# Reading the interface between a minibinder and a MarR family regulator

The target was a MarR family transcriptional regulator, a DNA-binding protein from Paenibacillaceae. The site on it was largely helical, with aliphatic and aromatic side chains interspersed among polar and charged ones.

Target sequence: MDTEQLSKLIDRYLEASFTVNRRLSALTRDLLPDELTLDQSFALRYLRENGCTTSSELAEVFCVGKSSITAIVTRLSDKKLIERVPDEKDRRVTYLKATSEGERLTRQFDSRLEELLCQYLSHFTDDEAFGFIELYERLAAALVQARERSESEEG

The starting minibinder, 67 residues long: GPDYIGMYYELKRAQPYLQDLLIRIRDGDPEARRIADENGGPEAVLELAAAVDFFIIVTLLLYFRSR

The two are predicted to dock like this:
Amino acid sequence: MDTEQLSKLIDRYLEASFTVNRRLSALTRDLLPDELTLDQSFALRYLRENGCTTSSELAEVFCVGKSSITAIVTRLSDKKLIERVPDEKDRRVTYLKATSEGERLTRQFDSRLEELLCQYLSHFTDDEAFGFIELYERLAAALVQARERSESEEG
Amino acid sequence: GPDYIGMYYELKRAQPYLQDLLIRIRDGDPEARRIADENGGPEAVLELAAAVDFFIIVTLLLYFRSR
């Protein structure tokens, strides 16, 4: 592939990716409660399923930076969908817990998101989905290796 | 079992990195071209970026199907 052909393919990919990401975000937003993003909904659902959890545990599960988890937790707390519960014996420990309203919204969100995702599942057989997981695991390993090499060269 | 939430966020972290790399390759950045050449060439980077986009969606589907 020559340089001009490659450049045009990169442009086509970037335009398609932008369109898909914007459309998918809009579709999921239409199905979510007006106050929640997808990230906020995942965190709230995790708290419903796992009970009292710390922010450190959430950051580990979500594989994101501490500032991202702090922003999610703050917004959920401001919306009164979670609450902080301090450990009475050790005030340095604070747990996060879904409120009754938070739990209710997660069930509503789960139903709507599952309905949307089932439409996409109709395009794939079980065998296709399994094959994609195998490719995905190899891709994830390649991404980890590339990231580690880049960080080592810069450090 | 599989950590679909973690997989989703790893893919979401990789996506802008790969897209920035592709923009730099398109624009003639020799460092971006060298990085691509070390990883199978610019075409392989493009295929990887497209696969990442696709697997973001697949990971969400499998997460909710597994519940």

The binder met this site mainly through its first and third helices. Each step below made one or two replacements in the best design so far and was judged against that design. All structures and binding outcomes here came from computational prediction, and none was measured.

## The third helix near target L117, and contacts farther afield

Step 1, L61F, left predicted binding about the same. The binder's leucine had rested against target L117 and L121, and phenylalanine kept these neighbors while also reaching C118 and F124. There was evidently room for a ring, but touching more of the target brought no clear benefit, so leucine stayed.

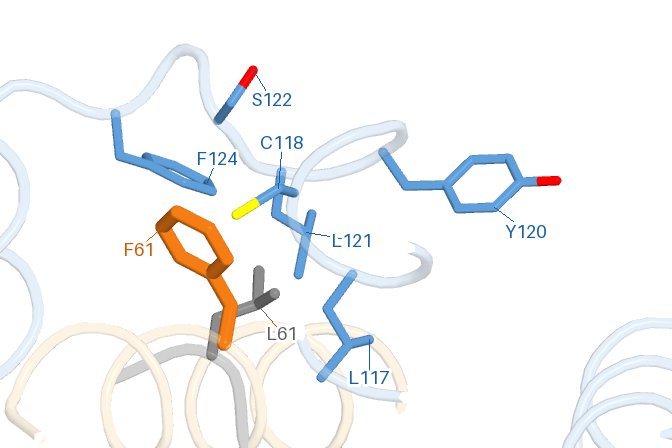
Binder replacement L61F, with the old side chain in gray, the new one in orange and target residues including L117, C118, L121 and F124 in blue. In every panel, a dashed line is a polar contact in that particular model; the text goes by what most predictions agree on, which may be fewer bonds.

In step 2, L60M improved the modelled interface. Leucine had touched target F42, whereas methionine lay against target L38 and L117. Its longer, unbranched side chain may have fitted more easily between those leucines. Elsewhere, binder I5 gained contact with target V61, and binder Y63 exchanged a hydrogen bond to target R45 for one to the backbone of target F42. L60M was carried forward.

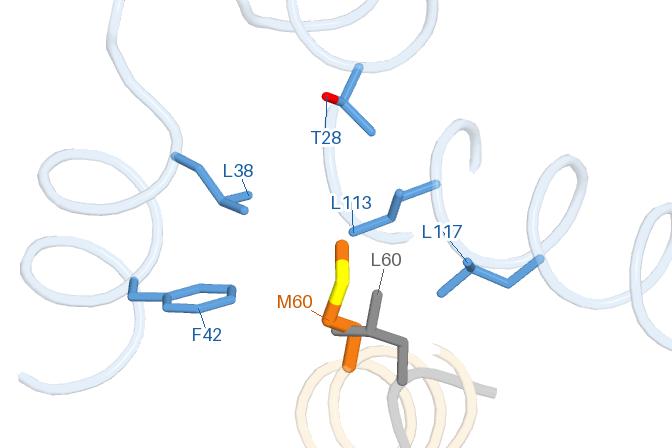
L60M among target T28, L38, F42, L113 and L117.

Step 3 combined Y9R with E43I, and the variant was predicted to bind far worse. On the first helix, binder Y9 had hydrogen-bonded to target D39 and leaned on F42 and F62; on the third, binder E43 had touched target M1. The variant could not be placed reliably on the target and was dropped. Losing the aromatic ring was a plausible cause, though the two replacements could not be separated.

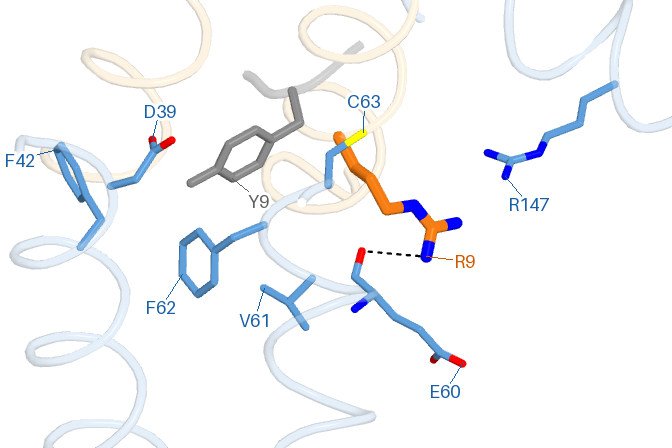
Y9R near target D39, F42 and F62.

Together, L61Y and Y63F made little difference in silico in step 4. Binder Y61 lay against target L117, C118 and L121. Binder F63 still touched target F42 and R45, but lacked the tyrosine's hydrogen bonds to F42 and Y46. Either both changes were mild or their effects cancelled, and the best design so far still carried only L60M.

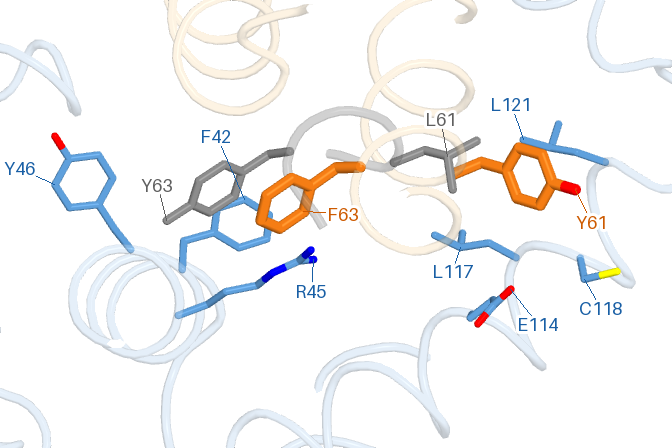
L61Y and Y63F with target F42, R45, Y46, L117, C118 and L121.

## The third helix facing target Y13, L121 and Y136

With L62W in step 5, the modelled interface deteriorated sharply. Binder L62 had no consistent target contact in the best design so far, yet tryptophan left the complex without a dependable arrangement. The contacts did not explain this, although the large indole ring may simply have lacked room. Leucine was retained.

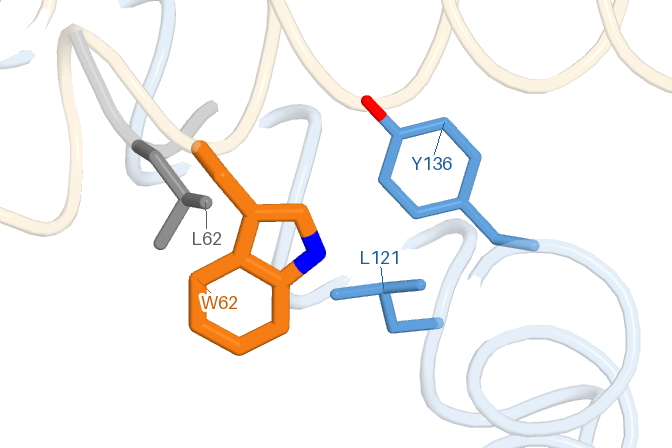
L62W beside target L121 and Y136.

Step 6 introduced D53T, which was predicted to bind far more weakly. The binder's aspartate had formed hydrogen bonds with target Y13 and S17, both of which offer hydroxyl groups. Threonine is uncharged and branches close to the backbone, so it probably could not bridge them as a carboxylate could. No trustworthy binding geometry emerged, and the replacement was discarded.

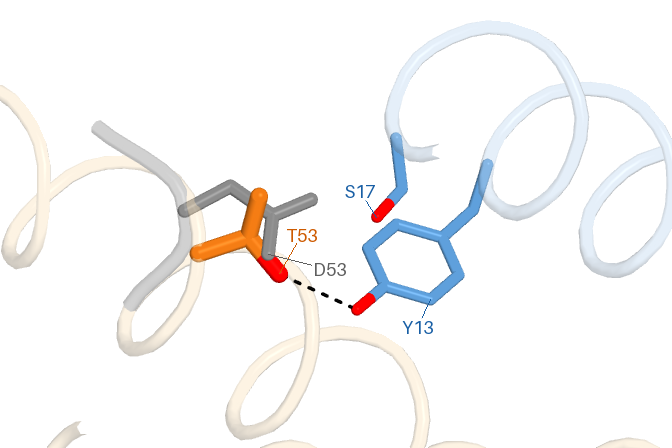
D53T with target Y13 and S17.

D53L, in step 7, also underperformed by a wide margin in silico, again leaving the binder's placement uncertain. Leucine roughly resembles aspartate in shape, but its side chain cannot form hydrogen bonds. Read together, the two variants suggested that this position depended on the carboxylate's particular polar geometry. Binder D53 stayed.

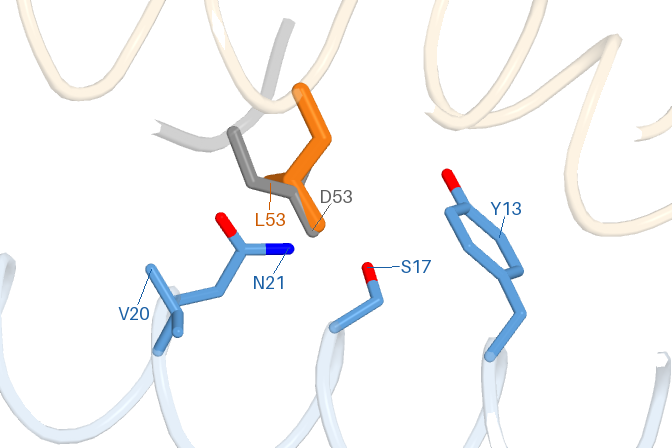
D53L near target Y13, S17, V20 and N21.

Step 8 paired F55A with L61Y, and the design was predicted to bind more tightly. Binder F55 had touched target F132, L135 and Y136, of which alanine kept only Y136. Binder Y61 retained the leucine's contacts with target E114, L117 and C118 and added L121. Trimming one ring may have eased crowding while the other covered more surface. Neither replacement was tested alone, so the credit belonged to the pair, and both were kept.

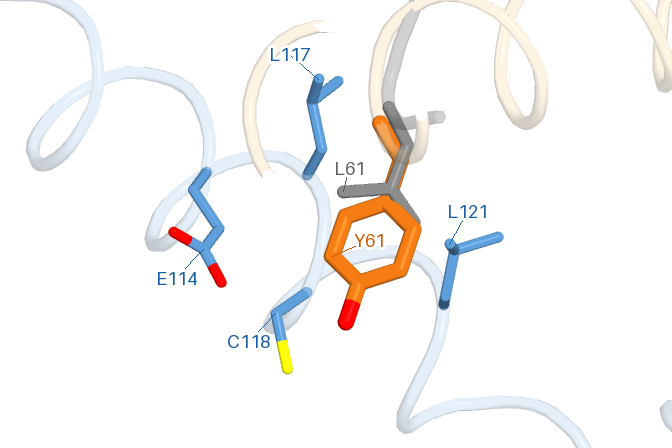
L61Y against target E114, L117, C118 and L121.

In step 9, V58H outperformed the best design so far in silico and was carried forward. Valine and histidine both touched target L121, and a salt bridge between binder R67 and target E114 disappeared, so the contacts offered no clear explanation. One possibility was that the helix benefited from losing valine, whose branching near the backbone tends to suit helices poorly.

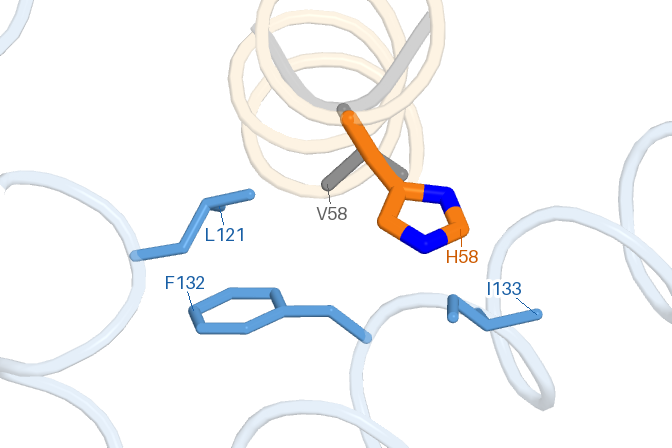
V58H with target L121, F132 and I133.

## Around target L38, D39 and F42

M60K made the modelled interface deteriorate severely in step 10. Binder M60 had nestled against target L38 and L117, while the lysine variant had no well-defined position on the target. Both side chains are long and flexible, but lysine ends in a charge, which would be costly to take out of water and place among leucines. Methionine remained.

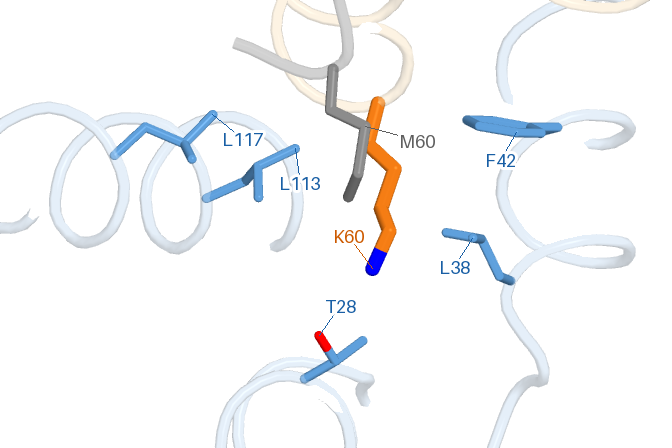
M60K among target L38, F42, L113 and L117.

Step 11 tried Y9S, and the result was predicted to bind much more weakly. Serine hydrogen-bonded to the backbone of target V61 and touched C63, but gave up the tyrosine's bond to target D39 and its packing against F42 and F62. A small hydroxyl side chain apparently could not stand in for a ring that also carried one, a reading consistent with step 3. Binder Y9 was kept.

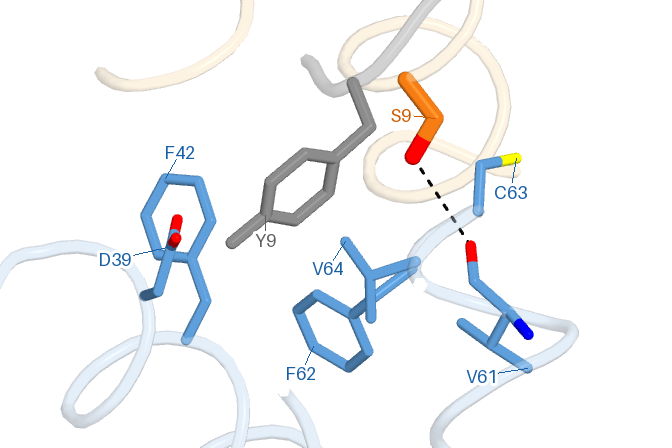
Y9S with target D39, F42, V61, F62 and C63.

## Along the target helix bearing L9, Y13 and S17

In step 12, L46F underperformed in silico and was set aside. Both side chains, projecting from the binder's third helix, touched target L9 and Y13. The unchanged partners left the cause unclear, though a rigid ring may have fitted the space less comfortably than leucine.

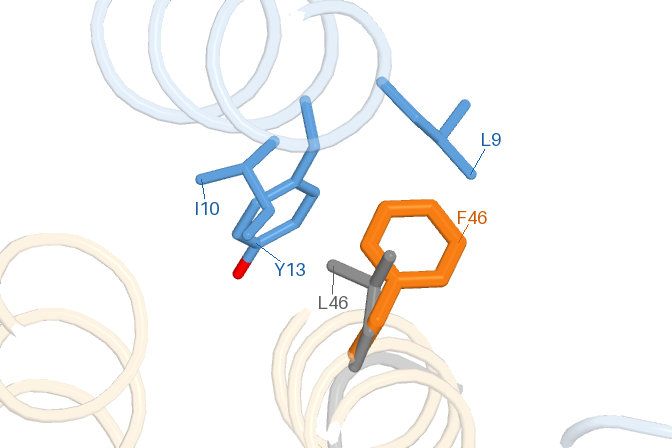
L46F beside target L9, I10 and Y13.

The Q19L variant of step 13 was predicted to bind worse. From the first helix, binder Q19 had hydrogen-bonded to target Y13 and S17, the same pair engaged by binder D53, and had touched target L14. Leucine kept only a packing contact with Y13. This again suggested that the target's hydroxyls needed polar partners, and glutamine stayed.

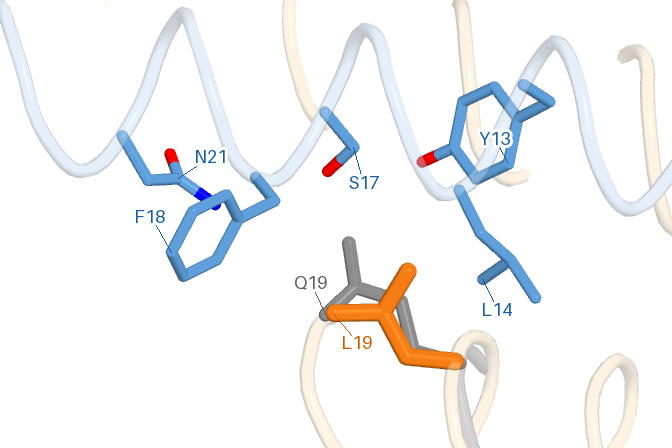
Q19L near target Y13, L14 and S17.

## The two ends of the binder, near target F42 and V61

Step 14, I5F, caused a large deterioration in the modelled interface. Binder I5 had sat against target Y46, V61 and F62, and phenylalanine kept them all while adding F42. Meanwhile, binder M60 gained contact with target F42 and binder F64 lost target E114. The larger ring may have disturbed the way the two helices shared this surface, though the contacts alone did not account for so large an effect. Isoleucine was retained.

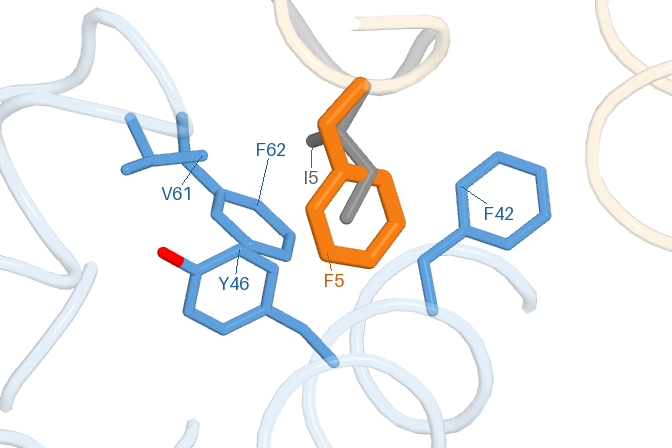
I5F among target F42, Y46, V61 and F62.

With F64R in step 15, the design was predicted to bind far worse. Binder F64 had occupied a pocket formed by target L38, F42, R45, F109, L113 and E114. The arginine variant yielded no reliable complex and was not kept. Its positive charge was probably ill suited to a mostly nonpolar space that also bordered target R45.

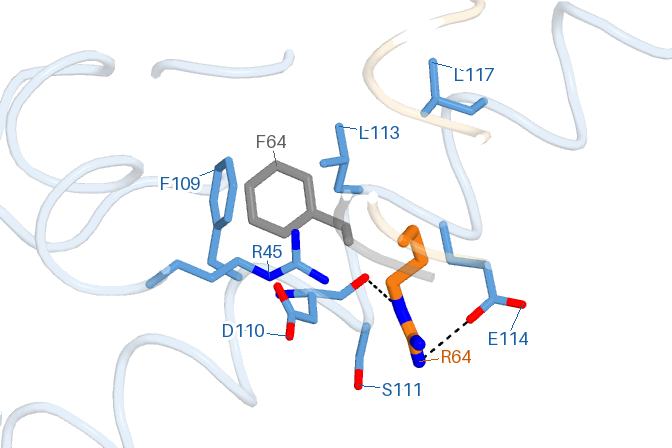
F64R with target R45, F109, L113, E114 and L117.

In step 16, D3N improved the modelled interface. Binder D3, in the loop before the first helix, had made no persistent contact with the target. Asparagine touched target V61 and hydrogen-bonded to its backbone, and binder G6 gained a backbone-to-backbone bond with the same residue. Unlike a carboxylate, an amide can donate a hydrogen bond to a backbone carbonyl, which may have helped secure this end of the binder. D3N joined the best design so far.

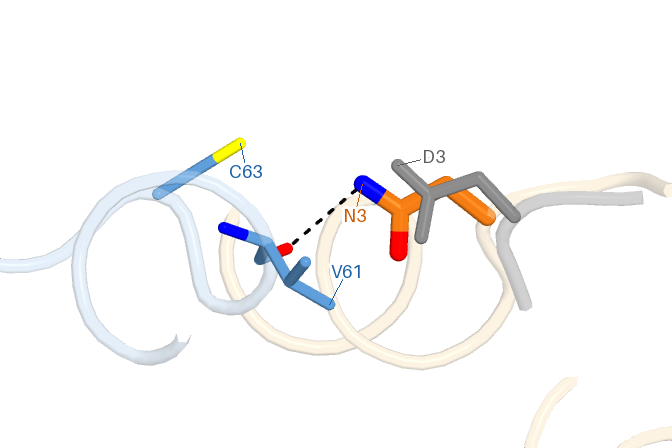
D3N beside target V61 and C63.

## The third helix against target F132 and R45

A50V, in step 17, performed about equally in silico. Binder A50 had touched target Y13, and valine extended that contact to F132. The extra bulk seemed to be tolerated without being useful, so alanine stayed.

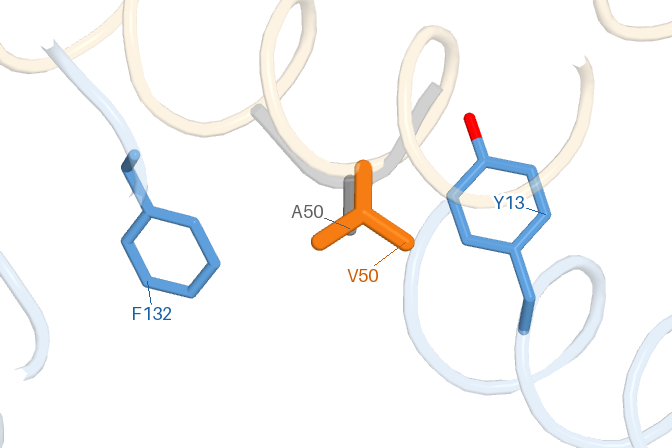
A50V with target Y13 and F132.

Step 18 combined F54V and F64D, which greatly underperformed in silico. Binder F54 had spanned target L121, F124, A129 and F132, whereas valine reached only F132. Binder D64 formed a salt bridge with target R45, but sat near the like-charged E114 and lost the ring's contacts with F42, F109 and L113. Binder A51 and I57 also lost packing. The new salt bridge apparently could not offset these losses, although each replacement's share remained unknown. Neither was kept.

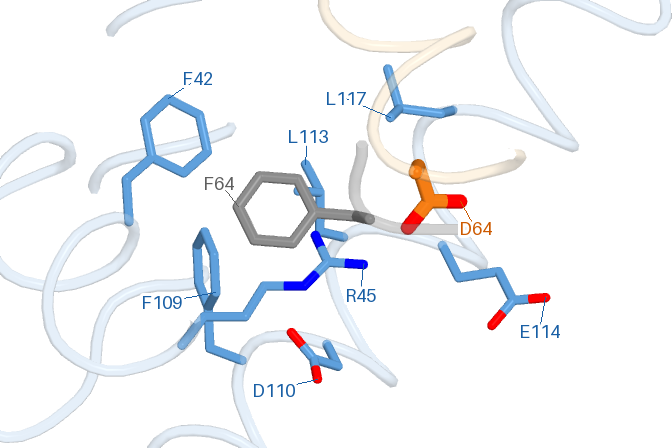
F64D among target F42, R45, F109, L113, E114 and L117.

## The interface as a whole

The best design overall was the one from step 16, carrying D3N, F55A, V58H, L60M and L61Y. It was predicted to bind far better than the starting design, and its interface was modelled with confidence.

Its sequence: GPNYIGMYYELKRAQPYLQDLLIRIRDGDPEARRIADENGGPEAVLELAAAVDFAIIHTMYLYFRSR

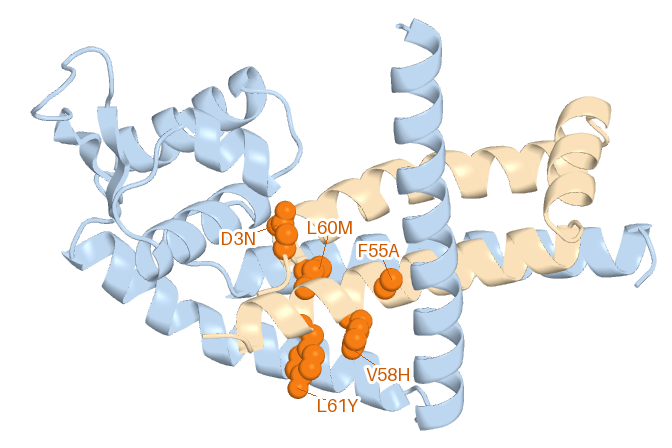
The whole final complex, with the target in pale blue, the binder in pale orange and the side chains that differ from the start as orange spheres.

The predictions favored a binder that met the target's polar groups with well-placed hydrogen bonds. Binder D53 and Q19 both served target Y13 and S17, with the aspartate the more sensitive to replacement. Binder Y9 combined a bond to target D39 with aromatic packing against F42 and F62, and a neutral amide at binder position 3 engaged the backbone of target V61.

On the nonpolar surfaces, the predictions favored side chains matched in size and shape. In the binder, these were isoleucine at position 5, leucine at 46, flexible methionine at 60 and phenylalanine at 64. Binder F54 also packed broadly, though it was never changed alone. Histidine was preferred to valine at 58, and alanine at 55 with tyrosine at 61 was favored as a pair.

The changes to avoid, by these predictions, were charged side chains at binder positions 60 and 64, removal of the hydrogen-bonding groups at 19 and 53, loss of the tyrosine at 9, and bulky rings at 5, 46 or 62. Added contacts alone were a poor guide: the models favored a binder that covered the target's nonpolar patches without apparent crowding and gave its hydroxyls and exposed backbone suitable partners.